# Editing a minibinder against a bacterial DUF5619 protein

The target was a bacterial DUF5619 domain-containing protein.

Target sequence: MKEIEIHTESAPDDYHAAQQIADEIAEKELGEFMLLSWYDKDRDFEAPQHSSECHLDSAIPGYVDYGHNHGAILKIDIDYGRFVYFYRGLDDTQDNEHIFDI

Starting binder: ESEKTRFFKELERRLERGEELSFKELVREIAKMTGRSPKTVARLIRSAYLLYKEDPNDLGNYSDLVEVTLNLTPEEAEALNRAIIAWIRANQ

Co-folded model of the target and the binder:
Amino acid sequence: MKEIEIHTESAPDDYHAAQQIADEIAEKELGEFMLLSWYDKDRDFEAPQHSSECHLDSAIPGYVDYGHNHGAILKIDIDYGRFVYFYRGLDDTQDNEHIFDI
Amino acid sequence: ESEKTRFFKELERRLERGEELSFKELVREIAKMTGRSPKTVARLIRSAYLLYKEDPNDLGNYSDLVEVTLNLTPEEAEALNRAIIAWIRANQ
Repeated sequence: MKEIEIHTESAPDDYHAAQQIADEIAEKELGEFMLLSWYDKDRDFEAPQHSSECHLDSAIPGYVDYGHNHGAILKIDIDYGRFVYFYRGLDDTQDNEHIFDI
Repeated sequence: ESEKTRFFKELERRLERGEELSFKELVREIAKMTGRSPKTVARLIRSAYLLYKEDPNDLGNYSDLVEVTLNLTPEEAEALNRAIIAWIRANQ
């Protein structure tokens, strides 16, 4: 899995602003991409909220475990863990020829 | 409740009643209501479909991703996530 650390000169206002930075990098790295999981330190909020995979022992945070279990190939860390995003490629062969005709 | 929440709840009801919407039509309605690009909306729905195919029970947690991707309130995102699930179930 590739890990990219971004250290901003002007901190993003919130996780929405940070996600725009992360998504741009994910598109450059993966082409078609999907976001799997993320962490927002400002709110101490992880997504998805998945308690069954994250026991309260401190070994692995739930959003990290979720990303790994769902095939994450890219981790983007913005400002020393303030905003962390896990991505995988969105395979074009998942386009069923009749339901994703866009 | 917001206008977006009402719209997404009605969209879920339309799909559950058997209204047929193509992927293109679904993307258009969501993009119009949210003000987000059709490309962003399409990527979100394709992502949801992939997760649904891999683990249908996992998609219940997808509303957090809908919220962050489309800059919606939690209530709006939950309503839209339910509509996306309804569409996926009707078209799988």

Nothing here was measured experimentally; all structures and binding effects were computational predictions.

## Round 1: Tyr49Ala + Glu54Arg

Introduced into the starting binder, Tyr49Ala + Glu54Arg produced a predicted loss in binding. Both sites lay on helix 3. Tyr49 had hydrogen-bonded to target Asn96 and rested against Ile99 and Phe100, whereas alanine reached only Phe100. Arg54 traded a salt bridge to target Arg88 for contacts with His70 and the Asn69 backbone. Either edit could have been responsible.

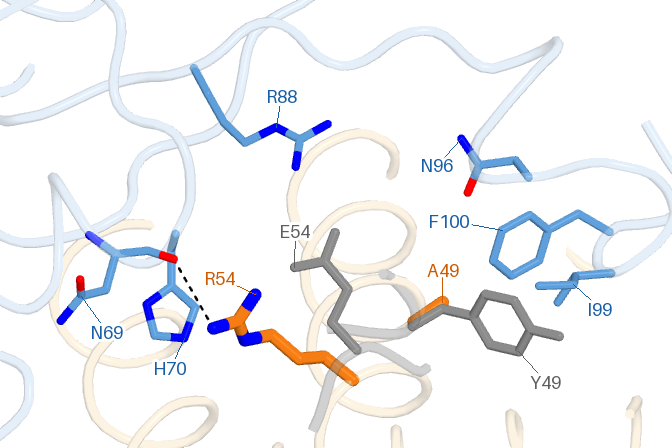
Tyr49Ala + Glu54Arg near target Arg88, Ile99 and Phe100, with old side chains gray, new ones orange and target residues blue. Dashes in these pictures mark polar contacts in a single prediction; only those that persist from model to model count as bonds in the text.

## Round 2: Leu50Arg

When Leu50Arg was applied, predicted binding strengthened. On helix 3, leucine had lain against target Met34 and Arg88; arginine instead hydrogen-bonded to the backbone of Asp91, in an acidic loop that plausibly welcomed its charge. The whole binder shifted, losing Glu54's salt bridge but gaining hydrogen bonds from its Arg36 to target Gln19 and from its Asp64 to target His50. This became the current lead.

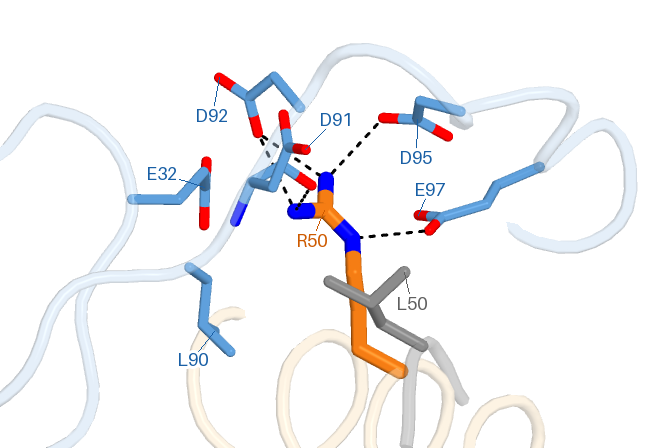
Leu50Arg near target Glu32, Asp91 and Asp92, with the old binder overlaid on the new pose.

## Round 3: Asn71His

For this binder, Asn71His was predicted to hinder binding. Asn71, in the loop after helix 4, had touched target Tyr15 and Trp38 while hydrogen-bonding to His16. Histidine kept only the His16 interaction, and the binder moved, giving up those new Arg36 and Asp64 bonds. Perhaps the ring was too bulky for that spot.

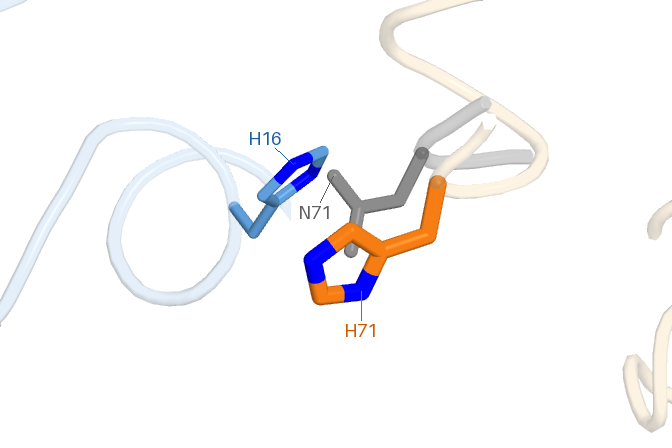
Asn71His beside target His16, with the old binder overlaid on the new pose.

## Round 4: Glu67Val + Asn71Met

With Glu67Val + Asn71Met, the binder was expected to bind less avidly. Glu67, on helix 4, had contacted target Pro48 and hydrogen-bonded to the Gln49 backbone; valine merely grazed Tyr15. Met71 leaned on target His16 without a hydrogen bond, and the pose shifted. Losing polar groups probably mattered, although I cannot separate the two edits.

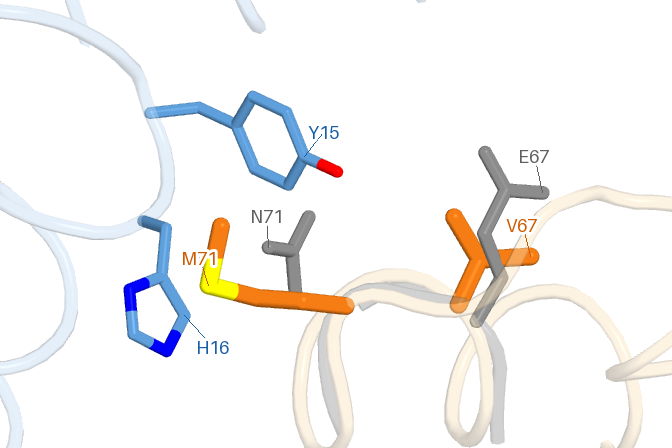
Glu67Val + Asn71Met near target Tyr15 and His16, with the old binder overlaid on the new pose.

## Round 5: Tyr49Leu + Pro74His

Tyr49Leu + Pro74His seemed to diminish predicted affinity. Leucine preserved tyrosine's contacts with target Ile99 and Phe100 and also touched Asn96. On helix 5, however, His74 lost proline's contact with target Gln49. The binder's Trp87 also left target Phe100, and its Asn71 lost the bond to His16. The blame could lie at either site.

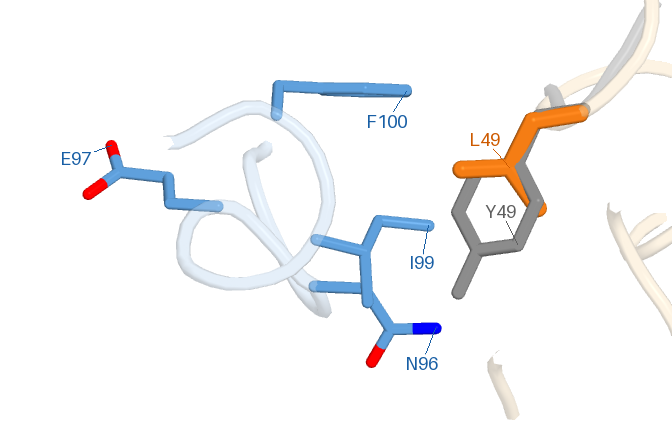
Tyr49Leu beside target Asn96, Ile99 and Phe100.

## Round 6: Asp64Phe + Leu65His

Asp64Phe + Leu65His rendered the binder far less potent at binding in the prediction. From helix 4, Asp64 had nestled against target Pro48 and hydrogen-bonded to His50 and Tyr66. Phenylalanine, unable to make those bonds, only brushed Tyr66, and neighboring Glu67 lost its hold too. His65 still met target Met34, as leucine had. I suspect the missing aspartate, though neither edit was tried alone.

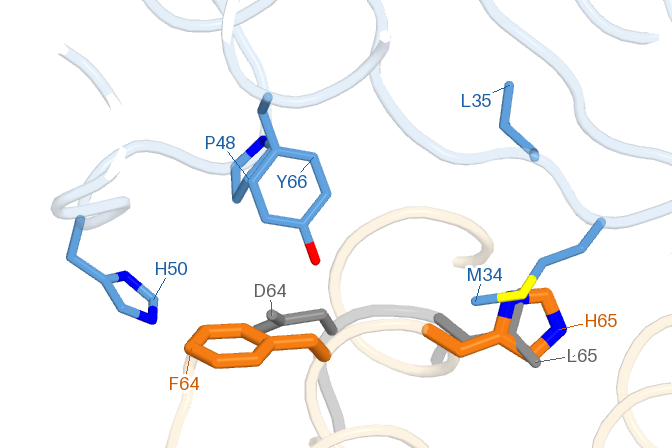
Asp64Phe + Leu65His among target Met34, Pro48, His50 and Tyr66.

## Round 7: Arg46Glu

Introduced into the current lead, Arg46Glu produced a large loss in predicted binding. Arg46, on helix 3, had formed a salt bridge with target Glu32 while lying against Phe100. Glutamate touched Phe100 and Leu90, but the bridge vanished and the binder shifted. A negative charge was probably repelled by this acidic part of the target.

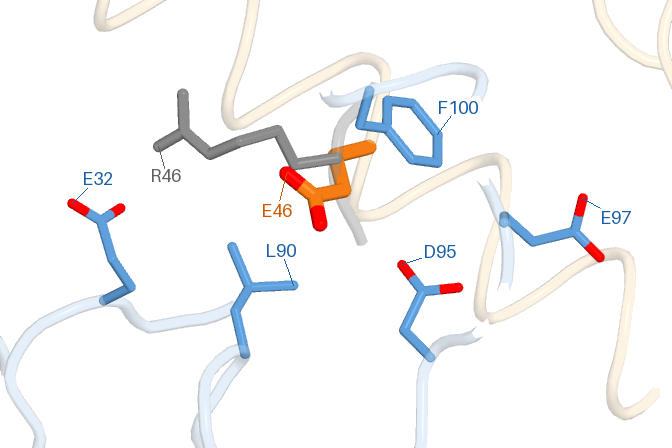
Arg46Glu near target Glu32, Leu90, Glu97 and Phe100.

## Round 8: Arg50Trp

When Arg50Trp was applied, computed binding weakened sharply. Tryptophan abandoned target Asp91 for Met34, His70, Arg88 and Thr93, and the repositioned binder lost its Arg36 contacts and the bond from its Asp64 to target His50. So a broad footprint was not enough. Like the original leucine, tryptophan lacked the positive charge that this position appeared to favor.

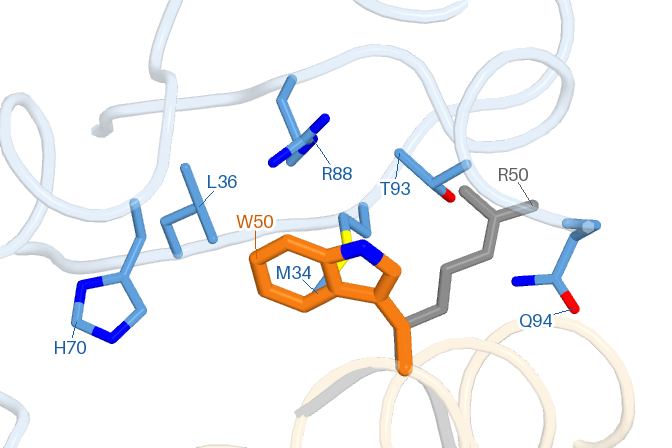
Arg50Trp among target Met34, His70, Arg88 and Thr93, with the old binder overlaid on the new pose.

## Round 9: Arg46Ser

For this binder, Arg46Ser hindered predicted binding. Serine touched target Leu90 but reached neither Glu32 nor Phe100, and the pose moved. Now compare the glutamate: removing the charge cost less than reversing it, which suggested that electrostatics mattered here.

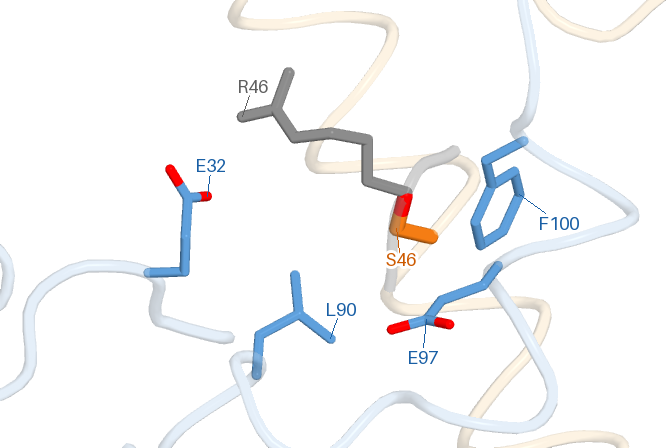
Arg46Ser near target Glu32, Leu90 and Phe100.

## Round 10: Glu54Arg + Asn61Phe

With Glu54Arg + Asn61Phe, the binder was expected to bind more avidly. Neither old side chain had a steady partner in the current lead. Phe61, on helix 4, now settled against target Leu36 and His70, plausibly burying exposed surface, while Arg54 lightly touched Asp91 and Asp92.

Elsewhere, the binder's Arg50 exchanged its Asp91 bond for a salt bridge with target Glu32, and its Lys24 gained a backbone hydrogen bond with target Ile102. The edits shared the credit, and both went forward in the current lead.

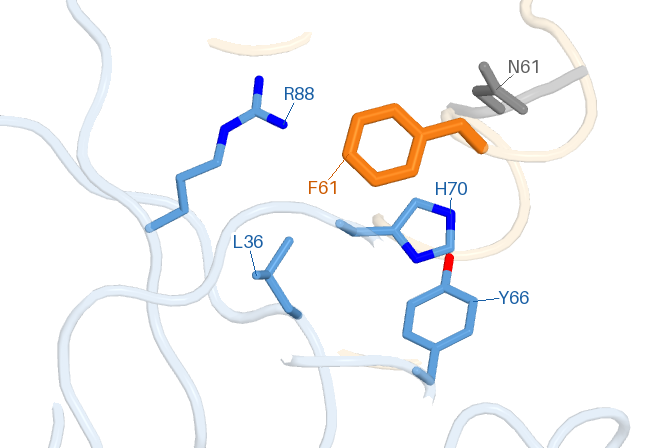
Asn61Phe beside target Leu36, Tyr66, His70 and Arg88.

## Round 11: Arg54Lys

Arg54Lys seemed to leave predicted affinity intact. Lysine kept the positive charge and skimmed target Asp91, much as arginine had skimmed Asp91 and Asp92. Such glancing contact apparently did not require arginine, but the current lead stayed as it was.

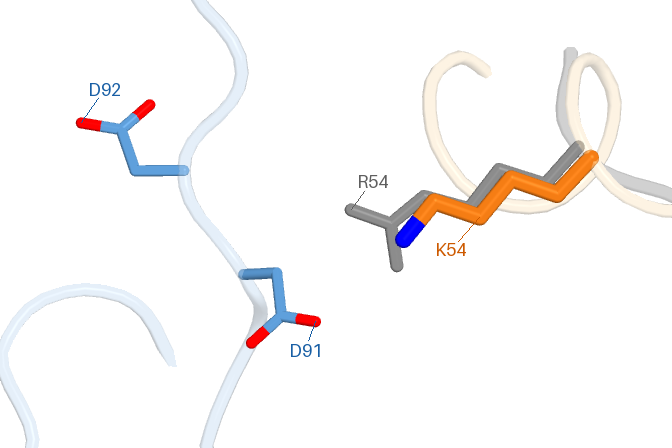
Arg54Lys near target Asp91 and Asp92.

## Round 12: Arg43Tyr + Asp64Leu

Arg43Tyr + Asp64Leu rendered the binder much less potent at binding, by prediction. Arg43, on helix 3, had rested on target Phe33, and Asp64 had bonded to target His50 and Tyr66. The variant could not be placed reliably, so its contacts were unknown. Replacing Asp64 with a hydrophobic residue had again accompanied a large loss, but again alongside another edit.

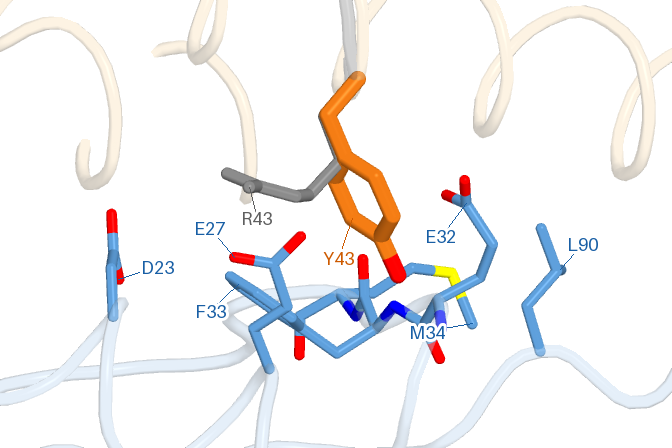
Arg43Tyr near target Glu27, Glu32 and Phe33, with the variant overlaid on the earlier design's pose.

## Round 13: Glu25Arg

Introduced into the current lead, Glu25Arg produced essentially no net change in predicted binding. Neither side chain at this helix 2 position held any lasting contact with the target. Added positive charge evidently did little without a partner nearby, and the edit was dropped.

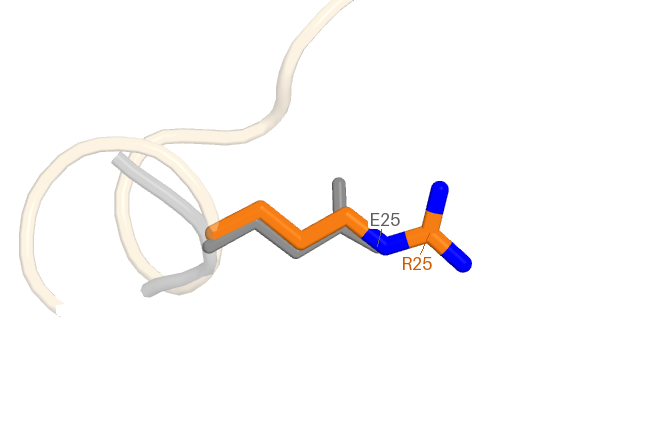
Glu25Arg, with no target residue close enough to draw.

## Round 14: Asn81Leu

When Asn81Leu was applied, modelled binding persisted about unchanged. This helix 5 position engaged the target neither before nor after, so leucine presumably had no target surface to bury. Asparagine stayed.

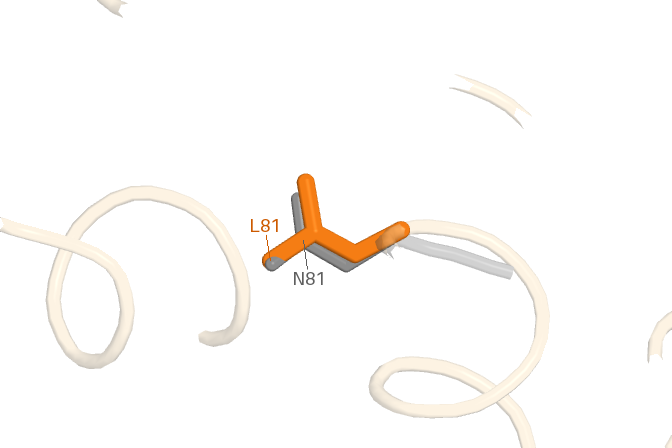
Asn81Leu, with no target residue within drawing range.

## Round 15: Arg36Gln

For this binder, Arg36Gln was binding-neutral in the prediction. From the loop before helix 3, arginine had hydrogen-bonded to target His16 and Gln19. Glutamine kept just the His16 bond, which apparently sufficed. The Arg36 contacts lost in earlier rounds may therefore have been more a sign of the shifted pose than a cause of the setbacks. Arginine was retained.

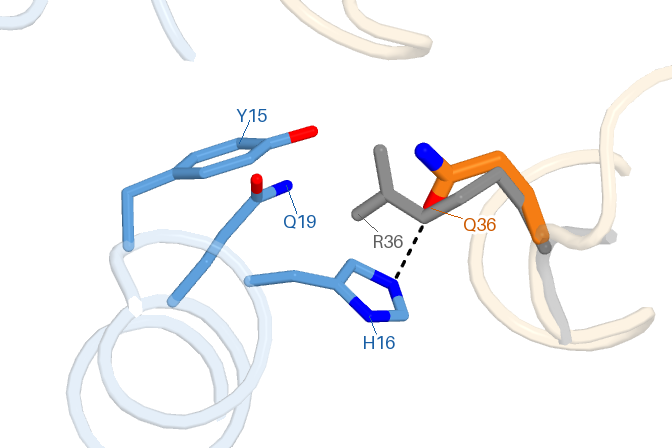
Arg36Gln beside target Tyr15, His16 and Gln19.

## Round 16: Arg54Asn

With Arg54Asn, the binder was expected to bind much as before. Asparagine gave up both the charge and the faint contacts with target Asp91 and Asp92, yet offered neither penalty nor reason to switch. That pointed toward Phe61 as the main contributor in round 10, although removing Glu54's negative charge might also have helped.

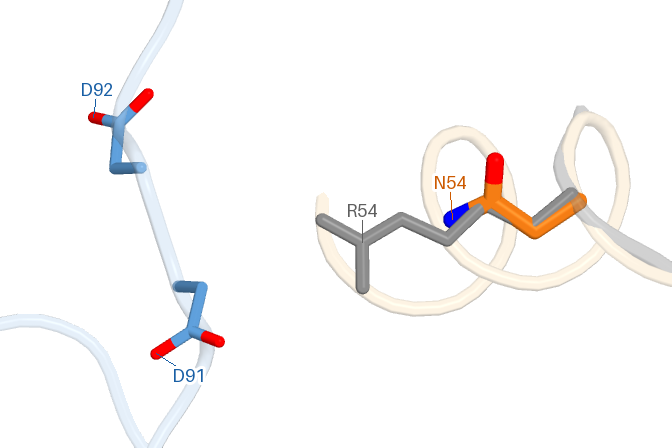
Arg54Asn near target Asp91 and Asp92.

## Round 17: Arg54Lys + Phe61Tyr

Arg54Lys + Phe61Tyr seemed to diminish computed affinity. Lys54 formed a salt bridge with target Asp91, but Tyr61 kept only His70, losing Leu36, and the binder's Lys24 lost its backbone bond to target Ile102. Since Arg54Lys alone had been neutral, tyrosine was the likely cause. Its hydroxyl may have suited this partly hydrophobic site poorly.

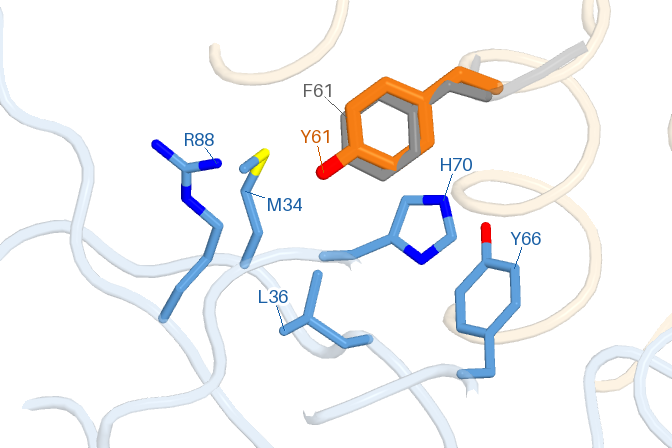
Phe61Tyr among target Met34, Leu36, Tyr66 and His70.

## Round 18: Arg43Gly

Arg43Gly rendered the binder less potent at binding in the model. Glycine had no side chain to lay against target Phe33, and the binder's Arg46, one turn along, lost its salt bridge to target Glu32. Glycine may also have loosened helix 3, which carried much of the interface.

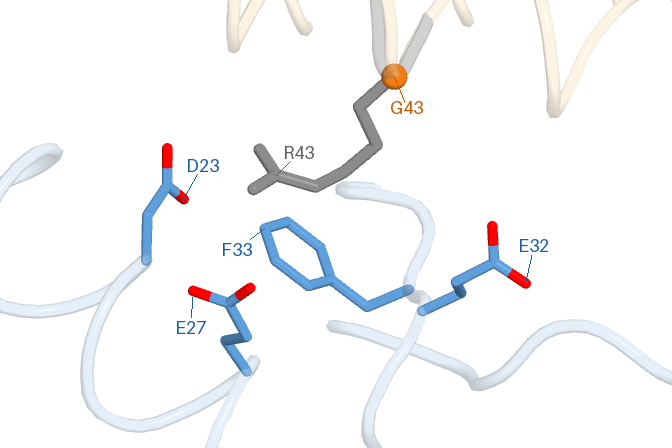
Arg43Gly near target Glu27, Glu32 and Phe33.

## Round 19: Thr40Asn + Ser47Pro

Introduced into the current lead, Thr40Asn + Ser47Pro produced no appreciable change in predicted binding. On helix 3, Thr40 had just reached target Asp23, whereas Asn40 hydrogen-bonded to Gln20. Pro47 kept serine's contact with target Met34 and added Glu32 and Leu90. The binder's Lys39 moved its salt bridge from target Glu27 to Glu24. Proline's usual cost in a helix may have offset any gain, but the contacts did not settle that. Neither edit was kept.

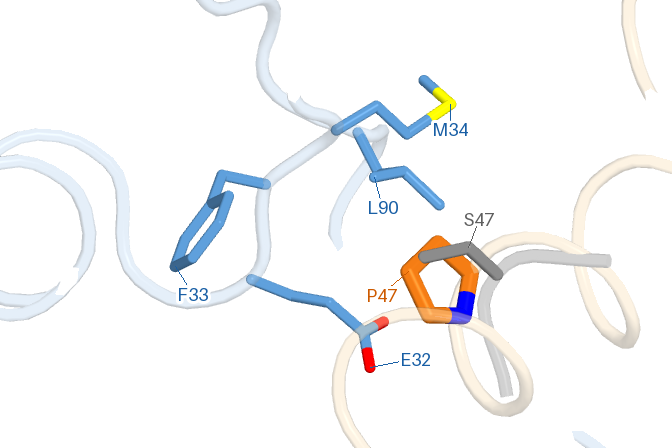
Ser47Pro beside target Glu32, Met34 and Leu90.

## What this target wanted

The best design came from round 10 and carried Leu50Arg + Glu54Arg + Asn61Phe. It was predicted to bind far better than the starting binder, with a confidently modelled interface.

Final binder: ESEKTRFFKELERRLERGEELSFKELVREIAKMTGRSPKTVARLIRSAYRLYKRDPNDLGFYSDLVEVTLNLTPEEAEALNRAIIAWIRANQ

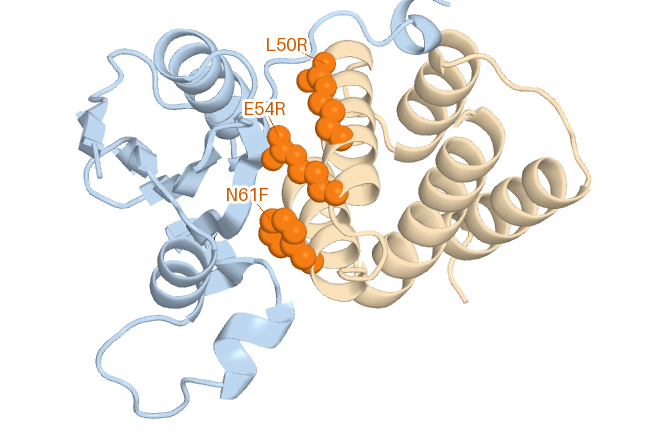
The final complex, with the target pale blue, the binder pale orange and side chains differing from the start as orange spheres.

So what did the predictions favor? On binder helix 3, they favored arginines at 46 and 50, facing target Glu32 and the nearby acidic loop, and arginine over glycine at 43, against target Phe33. On helix 4, they favored phenylalanine at 61, against target Leu36 and His70.

With less certainty, because the edits came in pairs, they favored keeping the binder's Asp64 for target His50 and Tyr66, Glu67 for the target's Gln49 backbone, and Tyr49 for target Ile99 and Phe100. The compact, polar Asn71 suited the surface at target Tyr15 and Trp38. Binder Phe23, Val68 and Trp87 supplied further hydrophobic contact but were never varied.

The predictions argued against a negative or tiny side chain at binder position 46, tryptophan or leucine at 50, histidine at 71, and probably tyrosine at 61 or hydrophobic residues at 64. Positions 25, 36, 54 and 81 tolerated alternatives. Overall, they favored positive charge where it could reach the target's acids, a nonpolar ring over target Leu36, and preserved hydrogen bonds along helix 4.